The target was acylphosphatase from Methanofollis: MKTIRVRVTGKVQHVGFRACTRKIATTLGIGGAVRNLQNGTVEIDATGDDAVLEKFLGMIYTCPRVVIRDLEIEDLPLSRYAEFSICRETGQ

The starting binder was a 116-residue nanobody: QLQLVESGGGLVQAGGSLRLSCTASGSYNLVGWFRQGPGKEREFVAYISESSGSPYYADSVKGRFTISRDNAKNTLYLQMNSLKSEDTAVYYCAAVDFSTGSRQVWGKGTRVTVSS

The two are predicted to dock like this:
Amino acid sequence: MKTIRVRVTGKVQHVGFRACTRKIATTLGIGGAVRNLQNGTVEIDATGDDAVLEKFLGMIYTCPRVVIRDLEIEDLPLSRYAEFSICRETGQ
Amino acid sequence: QLQLVESGGGLVQAGGSLRLSCTASGSYNLVGWFRQGPGKEREFVAYISESSGSPYYADSVKGRFTISRDNAKNTLYLQMNSLKSEDTAVYYCAAVDFSTGSRQVWGKGTRVTVSS
Repeated sequence: MKTIRVRVTGKVQHVGFRACTRKIATTLGIGGAVRNLQNGTVEIDATGDDAVLEKFLGMIYTCPRVVIRDLEIEDLPLSRYAEFSICRETGQ
Repeated sequence: QLQLVESGGGLVQAGGSLRLSCTASGSYNLVGWFRQGPGKEREFVAYISESSGSPYYADSVKGRFTISRDNAKNTLYLQMNSLKSEDTAVYYCAAVDFSTGSRQVWGKGTRVTVSS
């Protein structure tokens, strides 16, 4: 079990990607969070075993209207989450 | 370092079939295919998980395309059946490896043209 941070580049903001990501994560039992960044990318923190995280990352490519051009993956210190949430700024 | 080499592109009539190959030189967690049609952005086609062999498909190709792996050859296949003119694109092999904070790795692409 580990925690990863994924930076997603592409047509990923304002296309329903955060909602789709949360739906997939909830279905898989993955805890974590997803947020839009000011540079137009999306950041995902996710905790799970390697096999579950592989499945999660494969499935987010299937989100409708989303175009993923690139991913960057970083290991983080293990963190536990009760659920998978969308982090939203004021007025979003 | 992970390298990906595609082959198998060509000209095919609508309703026909074609099989693409991608040979990987290294390890990955996910490997699969993207495509870029004329005047379109690059889009996801299919991925397969290295550890489980589970496939993931774009809705536009489900039931027509099948992704598979030959582990002995470290080779990925995309069987494309019931081809349509909208499947015309450059097809890219792509892979993701969690172990190094890696970016998604791309092949150079192979061209598929579906004529009516």

The site combined a helical surface, including target Glu54, Leu57 and Tyr61, with a strand spanning Ile68 to Asp75. Initially, binder Asn29, Ser49 and Ser51 hydrogen-bonded to target Glu54, binder Phe34, Phe44 and Tyr47 gathered around target Tyr61, and the third binding loop (CDR3) lay along the strand. Numbering is sequential along each chain and follows no antibody scheme. All structures and binding effects described here were computed, not measured.

The first trial, V96F/R103Y in CDR3, put predicted affinity far below that of the parent sequence, the best design so far. Val96 had rested against target Ile73, and Arg103 had formed salt bridges with target Asp70 and Glu72. The variant had no reliable bound structure. Crowding or lost charge pairing could have been responsible, but neither mutation was tested alone.

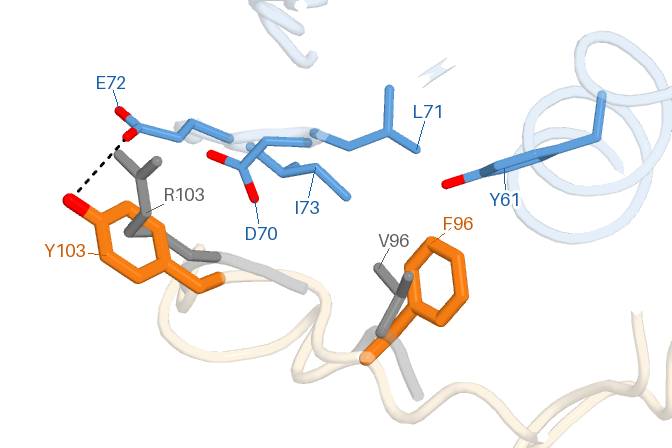
V96F/R103Y near target Tyr61, Asp70, Glu72 and Ile73, with old side chains gray, new ones orange and target residues blue. Throughout, dashed lines are the polar contacts of just the one model drawn; the discussion ignores those that don't recur across predictions.

Calculations indicated that F98K strongly disfavored complex formation. Phe98 had lain against target Leu53, Glu54, Leu57 and Ile73, bridging helix and strand. The variant could not be placed with confidence, suggesting that a flexible, charged chain was a poor substitute for a ring on this largely nonpolar patch.

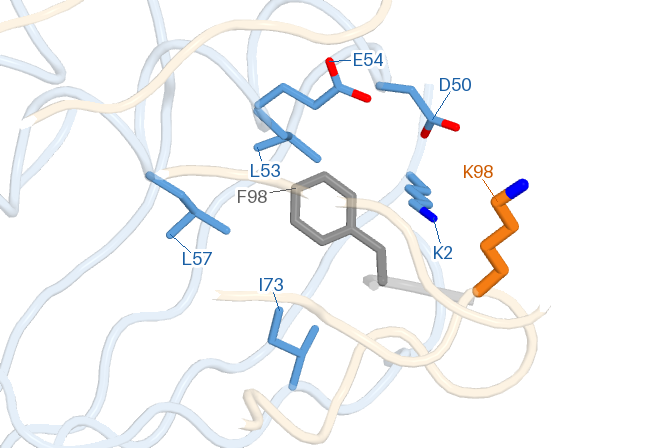
F98K, overlaid on the parent's bound position, near target Leu53, Glu54, Leu57 and Ile73.

Q104E produced a large loss in predicted binding. Gln104 had hydrogen-bonded to target Tyr61 and paired backbones with target Leu71. No dependable arrangement emerged for the variant, possibly because it brought negative charge toward an already acidic strand.

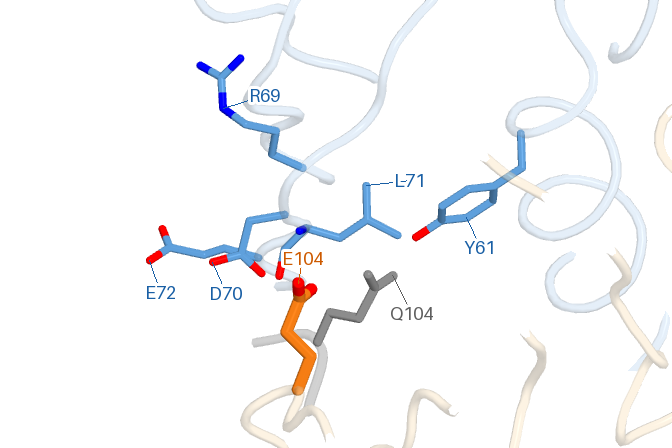
Q104E, overlaid on the parent's bound position, near target Tyr61, Asp70 and Leu71.

S49A, in CDR2, strengthened the modelled interface. It gave up the serine's hydrogen bond to target Glu54, but the backbone of binder Glu50 gained one to the same residue, and binder Leu30 met target Gly58. The smaller side chain may have let the loops settle more favorably. S49A was carried forward.

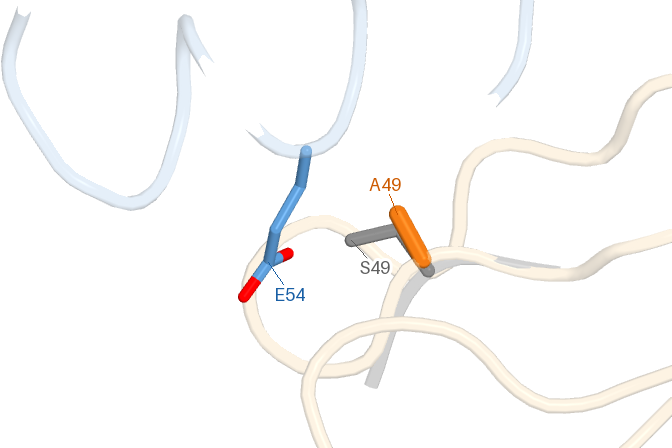
S49A beside target Glu54.

The S52Q/R103H variant was predicted to associate far less readily than the new parent sequence. Ser52 had only grazed target Glu54 and Lys55, whereas Arg103 had formed a salt bridge with target Glu72. A shorter, mostly neutral histidine would replace that pairing poorly, but no trustworthy structure resulted, and the two effects could not be separated.

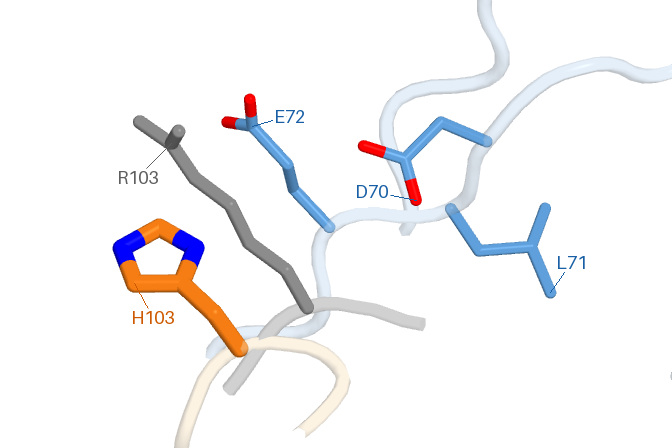
R103H near target Asp70, Leu71 and Glu72.

Predicted affinity after S52R stood below that of the parent sequence. The serine's marginal contacts gave way to an arginine with no stable partner, and the backbone bond from binder Glu50 to target Glu54 disappeared. Repulsion from nearby target Lys55 may have displaced the loop.

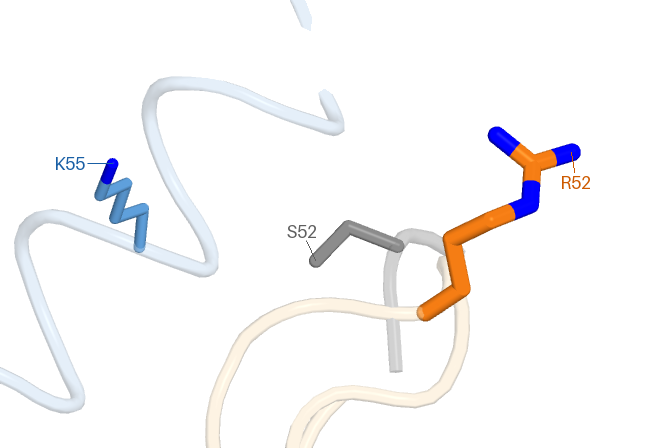
S52R near target Lys55.

Calculations indicated that T100Y, in CDR3, disfavored complex formation. Threonine had lightly touched target Ile73 and Asp75, while tyrosine brushed only Ile73. Binder Phe44 and Gln104 gained packing against target Thr62 and Tyr61, respectively, but binder Glu50 again lost its bond to target Glu54, which may have outweighed those gains.

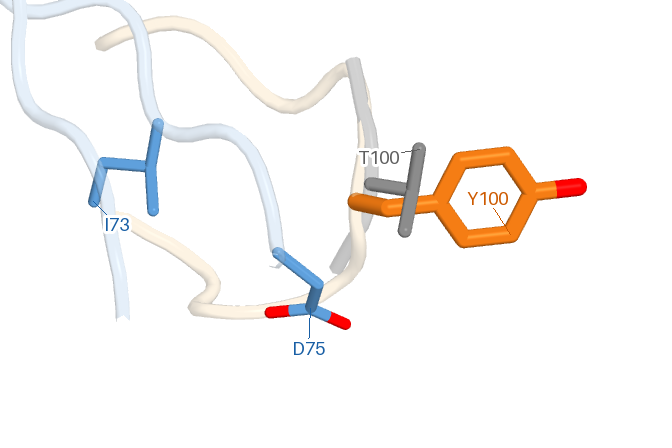
T100Y near target Ile73 and Asp75.

Introduced into the parent sequence, S52K produced a large loss in computed binding. Like arginine, lysine found no lasting contact and cost binder Glu50 its bond to target Glu54. Both results suggested that positive charge was unwelcome beside target Lys55, although the contacts did not explain why lysine fared worse.

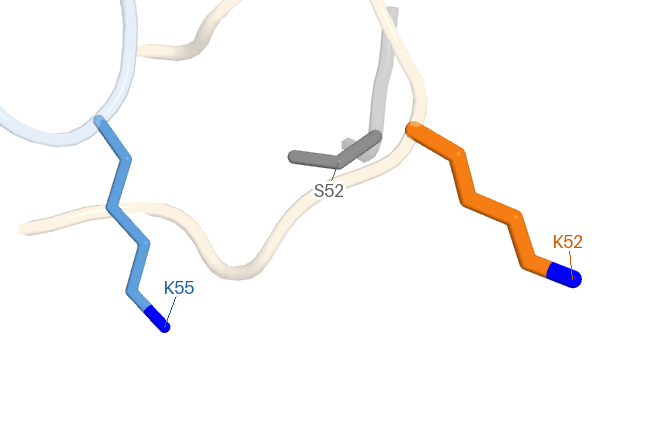
S52K near target Lys55.

S102F weakened the modelled interface. Ser102 had shared a backbone hydrogen bond with target Ile73, whereas phenylalanine merely skimmed target Glu72 and Ile73. The bulky ring probably disturbed the alignment of CDR3 with the strand while offering little packing in return.

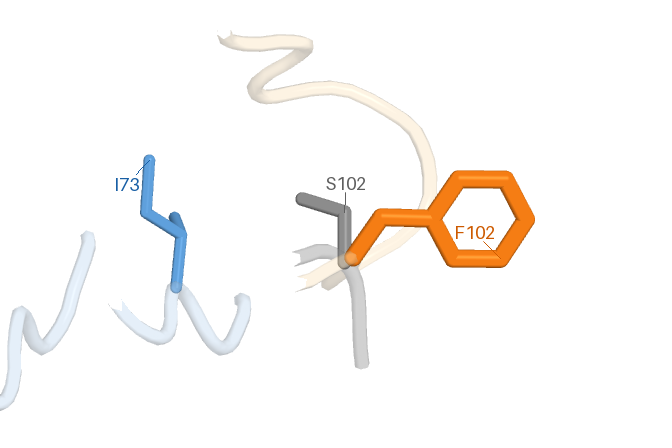
S102F beside target Ile73.

The D97T variant was predicted to associate far more readily than the parent sequence. Both side chains scarcely reached target Ile73, and the contact changes lay elsewhere in CDR3. Phe98 exchanged packing on target Ile73 for target Ile4, and Thr100 gained a hydrogen bond to the backbone of target Asp75. The benefit was plausibly indirect, through a reshaped loop or less negative charge near an acidic surface. D97T joined S49A in the parent sequence.

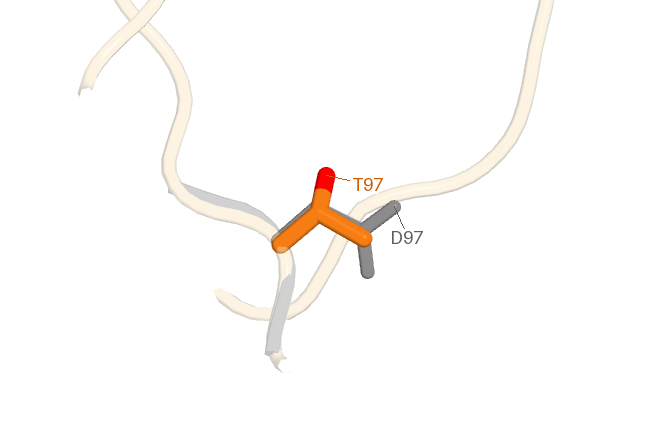
D97T, with no target residue close enough to be drawn.

Predicted affinity after R103K stood level with that of the parent sequence. In this background arginine simply packed against target Glu72, and lysine, also long and positive, did the same. The mutation was not retained.

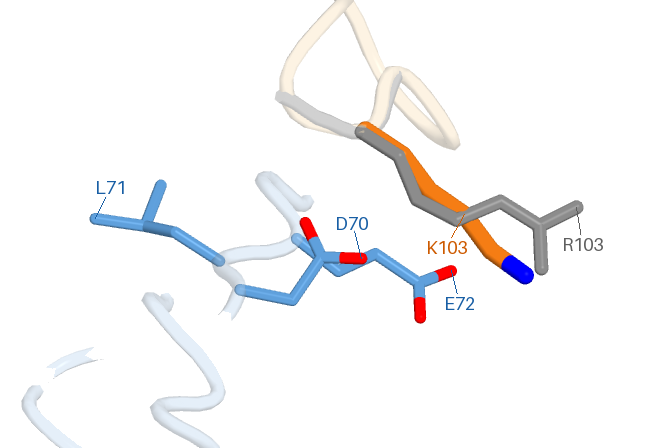
R103K near target Asp70, Leu71 and Glu72.

Calculations indicated that E50S was about neutral toward complex formation. Binder position 50 bonded to target Glu54 through its backbone both before and after, which probably explained why the side chain mattered little. The parent sequence stayed unchanged.

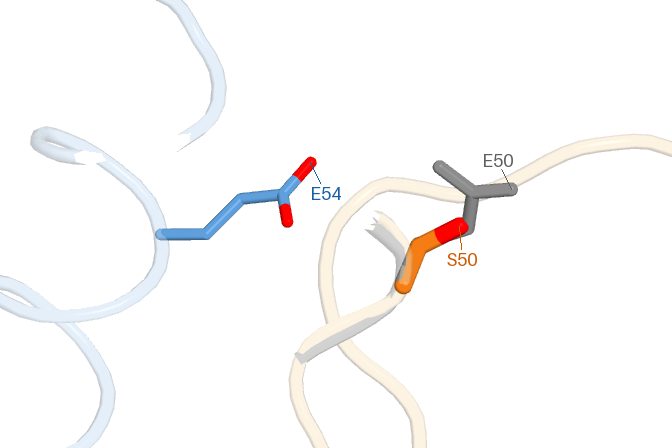
E50S beside target Glu54.

T100R/Q104E produced essentially no net change in predicted binding and was not kept. Arg100 lost the threonine's bond to the backbone of target Asp75. Glu104 preserved the bonds to target Tyr61 and Leu71 and added contacts with Leu71, but lost a bond to target Arg69 and sat near the like charge of target Asp70. Binder Arg103 meanwhile gained a salt bridge to that aspartate. Gains and losses may have cancelled. Whether T100R or the intervening mutations made Q104E tolerable this time was unresolved.

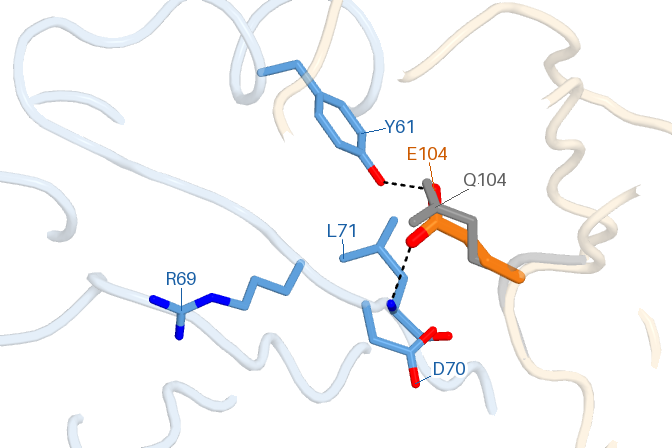
Q104E near target Tyr61, Arg69, Asp70 and Leu71.

E50S/V96I strengthened the modelled interface. Ser50 preserved the backbone bond to target Glu54. Ile96 kept the valine's contacts with target Leu71 and Ile73 and also reached target Tyr61, although binder Leu30 lost its packing against target Gly58. Since E50S alone had been neutral, the extra methylene of isoleucine was the likely source of the gain. Both mutations were carried forward.

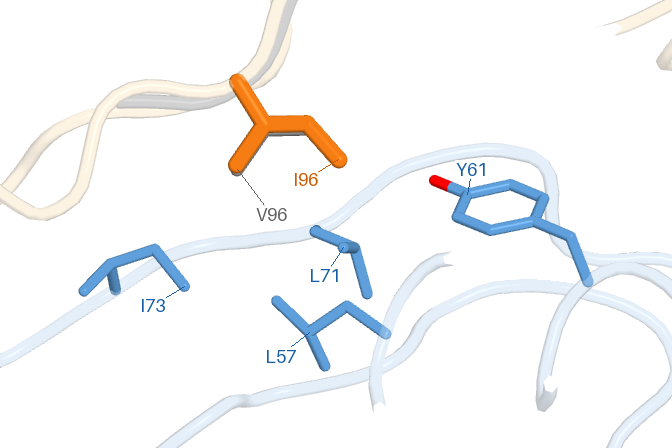
V96I among target Leu57, Tyr61, Leu71 and Ile73.

The A49L/S50A variant was predicted to associate far less readily than the parent sequence. Leu49 gained packing against target Glu54 and Lys55, but Ala50 lacked the backbone bond to Glu54. Binder Ser51 and Tyr56 lost their packing against target Ala51 and Gly58, respectively, and binder Phe98 traded target Asp50 for Ile73. Leucine may have wedged CDR2 away from the helix, though its effect was not isolated.

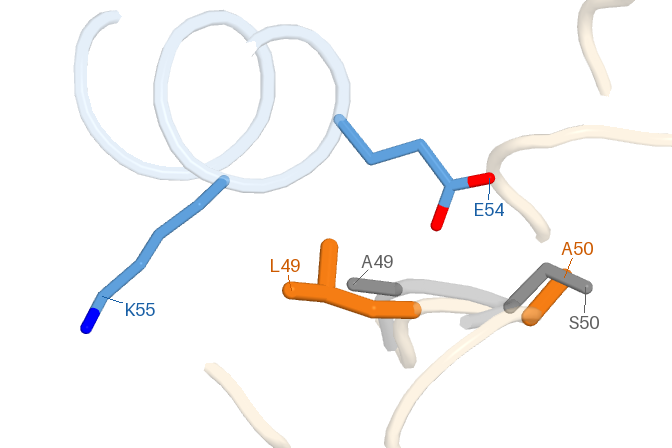
A49L/S50A near target Glu54 and Lys55.

Predicted affinity after Q104K fell below that of the parent sequence. Lysine formed a salt bridge with target Asp70, but the glutamine's hydrogen bonds to target Tyr61, Arg69, Asp70 and Leu71 were gone. Binder Ile96 and Thr100 also lost their hold on the strand. One charge pair apparently could not replace that network.

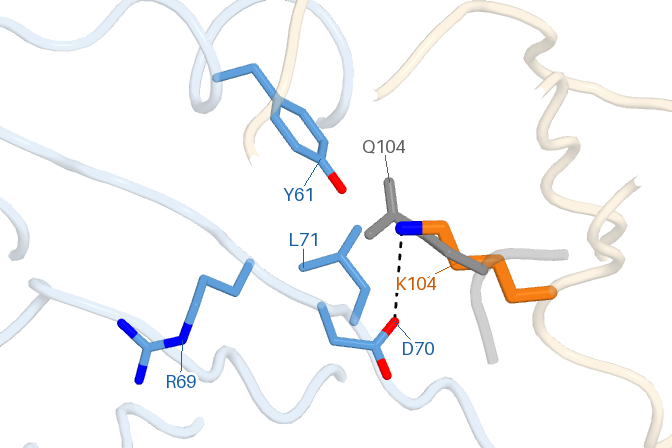
Q104K near target Tyr61, Arg69, Asp70 and Leu71.

The best design, S49A/E50S/V96I/D97T, had a confidently modelled interface and was predicted to bind far better than the starting nanobody: QLQLVESGGGLVQAGGSLRLSCTASGSYNLVGWFRQGPGKEREFVAYIASSSGSPYYADSVKGRFTISRDNAKNTLYLQMNSLKSEDTAVYYCAAITFSTGSRQVWGKGTRVTVSS

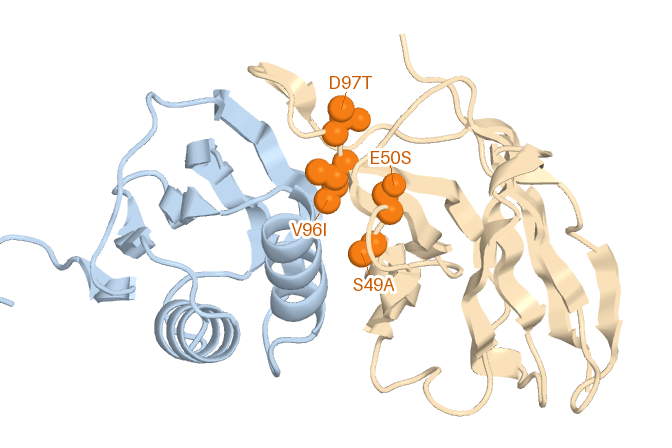
The final complex, with the target pale blue, the binder pale orange and side chains that differ from the start as orange spheres.

Overall, the predictions favored a nonpolar center bordered by hydrogen bonds. Aromatic binder residues at 34, 44 and 47 met target Tyr61, while binder Leu30, Tyr56 and Phe98 covered the helix and Ile96 linked it to the strand. Target Glu54 was held by binder Asn29, Ser51 and the backbone at 50, with a small alanine preferred at 49. Along the strand, the favored binder had backbone pairing through Gly101, Ser102 and Gln104, threonine rather than aspartate at 97, a hydrogen-bonding threonine at 100, and arginine or lysine at 103.

The predictions argued against positive charge at binder positions 52, 98 and 104 and against aromatic bulk at 100 and 102, while glutamate at 104 depended on context. Leucine at 49, phenylalanine at 96 and rings at 103 were suspect, though tested only in pairs. New side-chain contacts seldom made up for losing the backbone hydrogen bonds that aligned the loops with this target.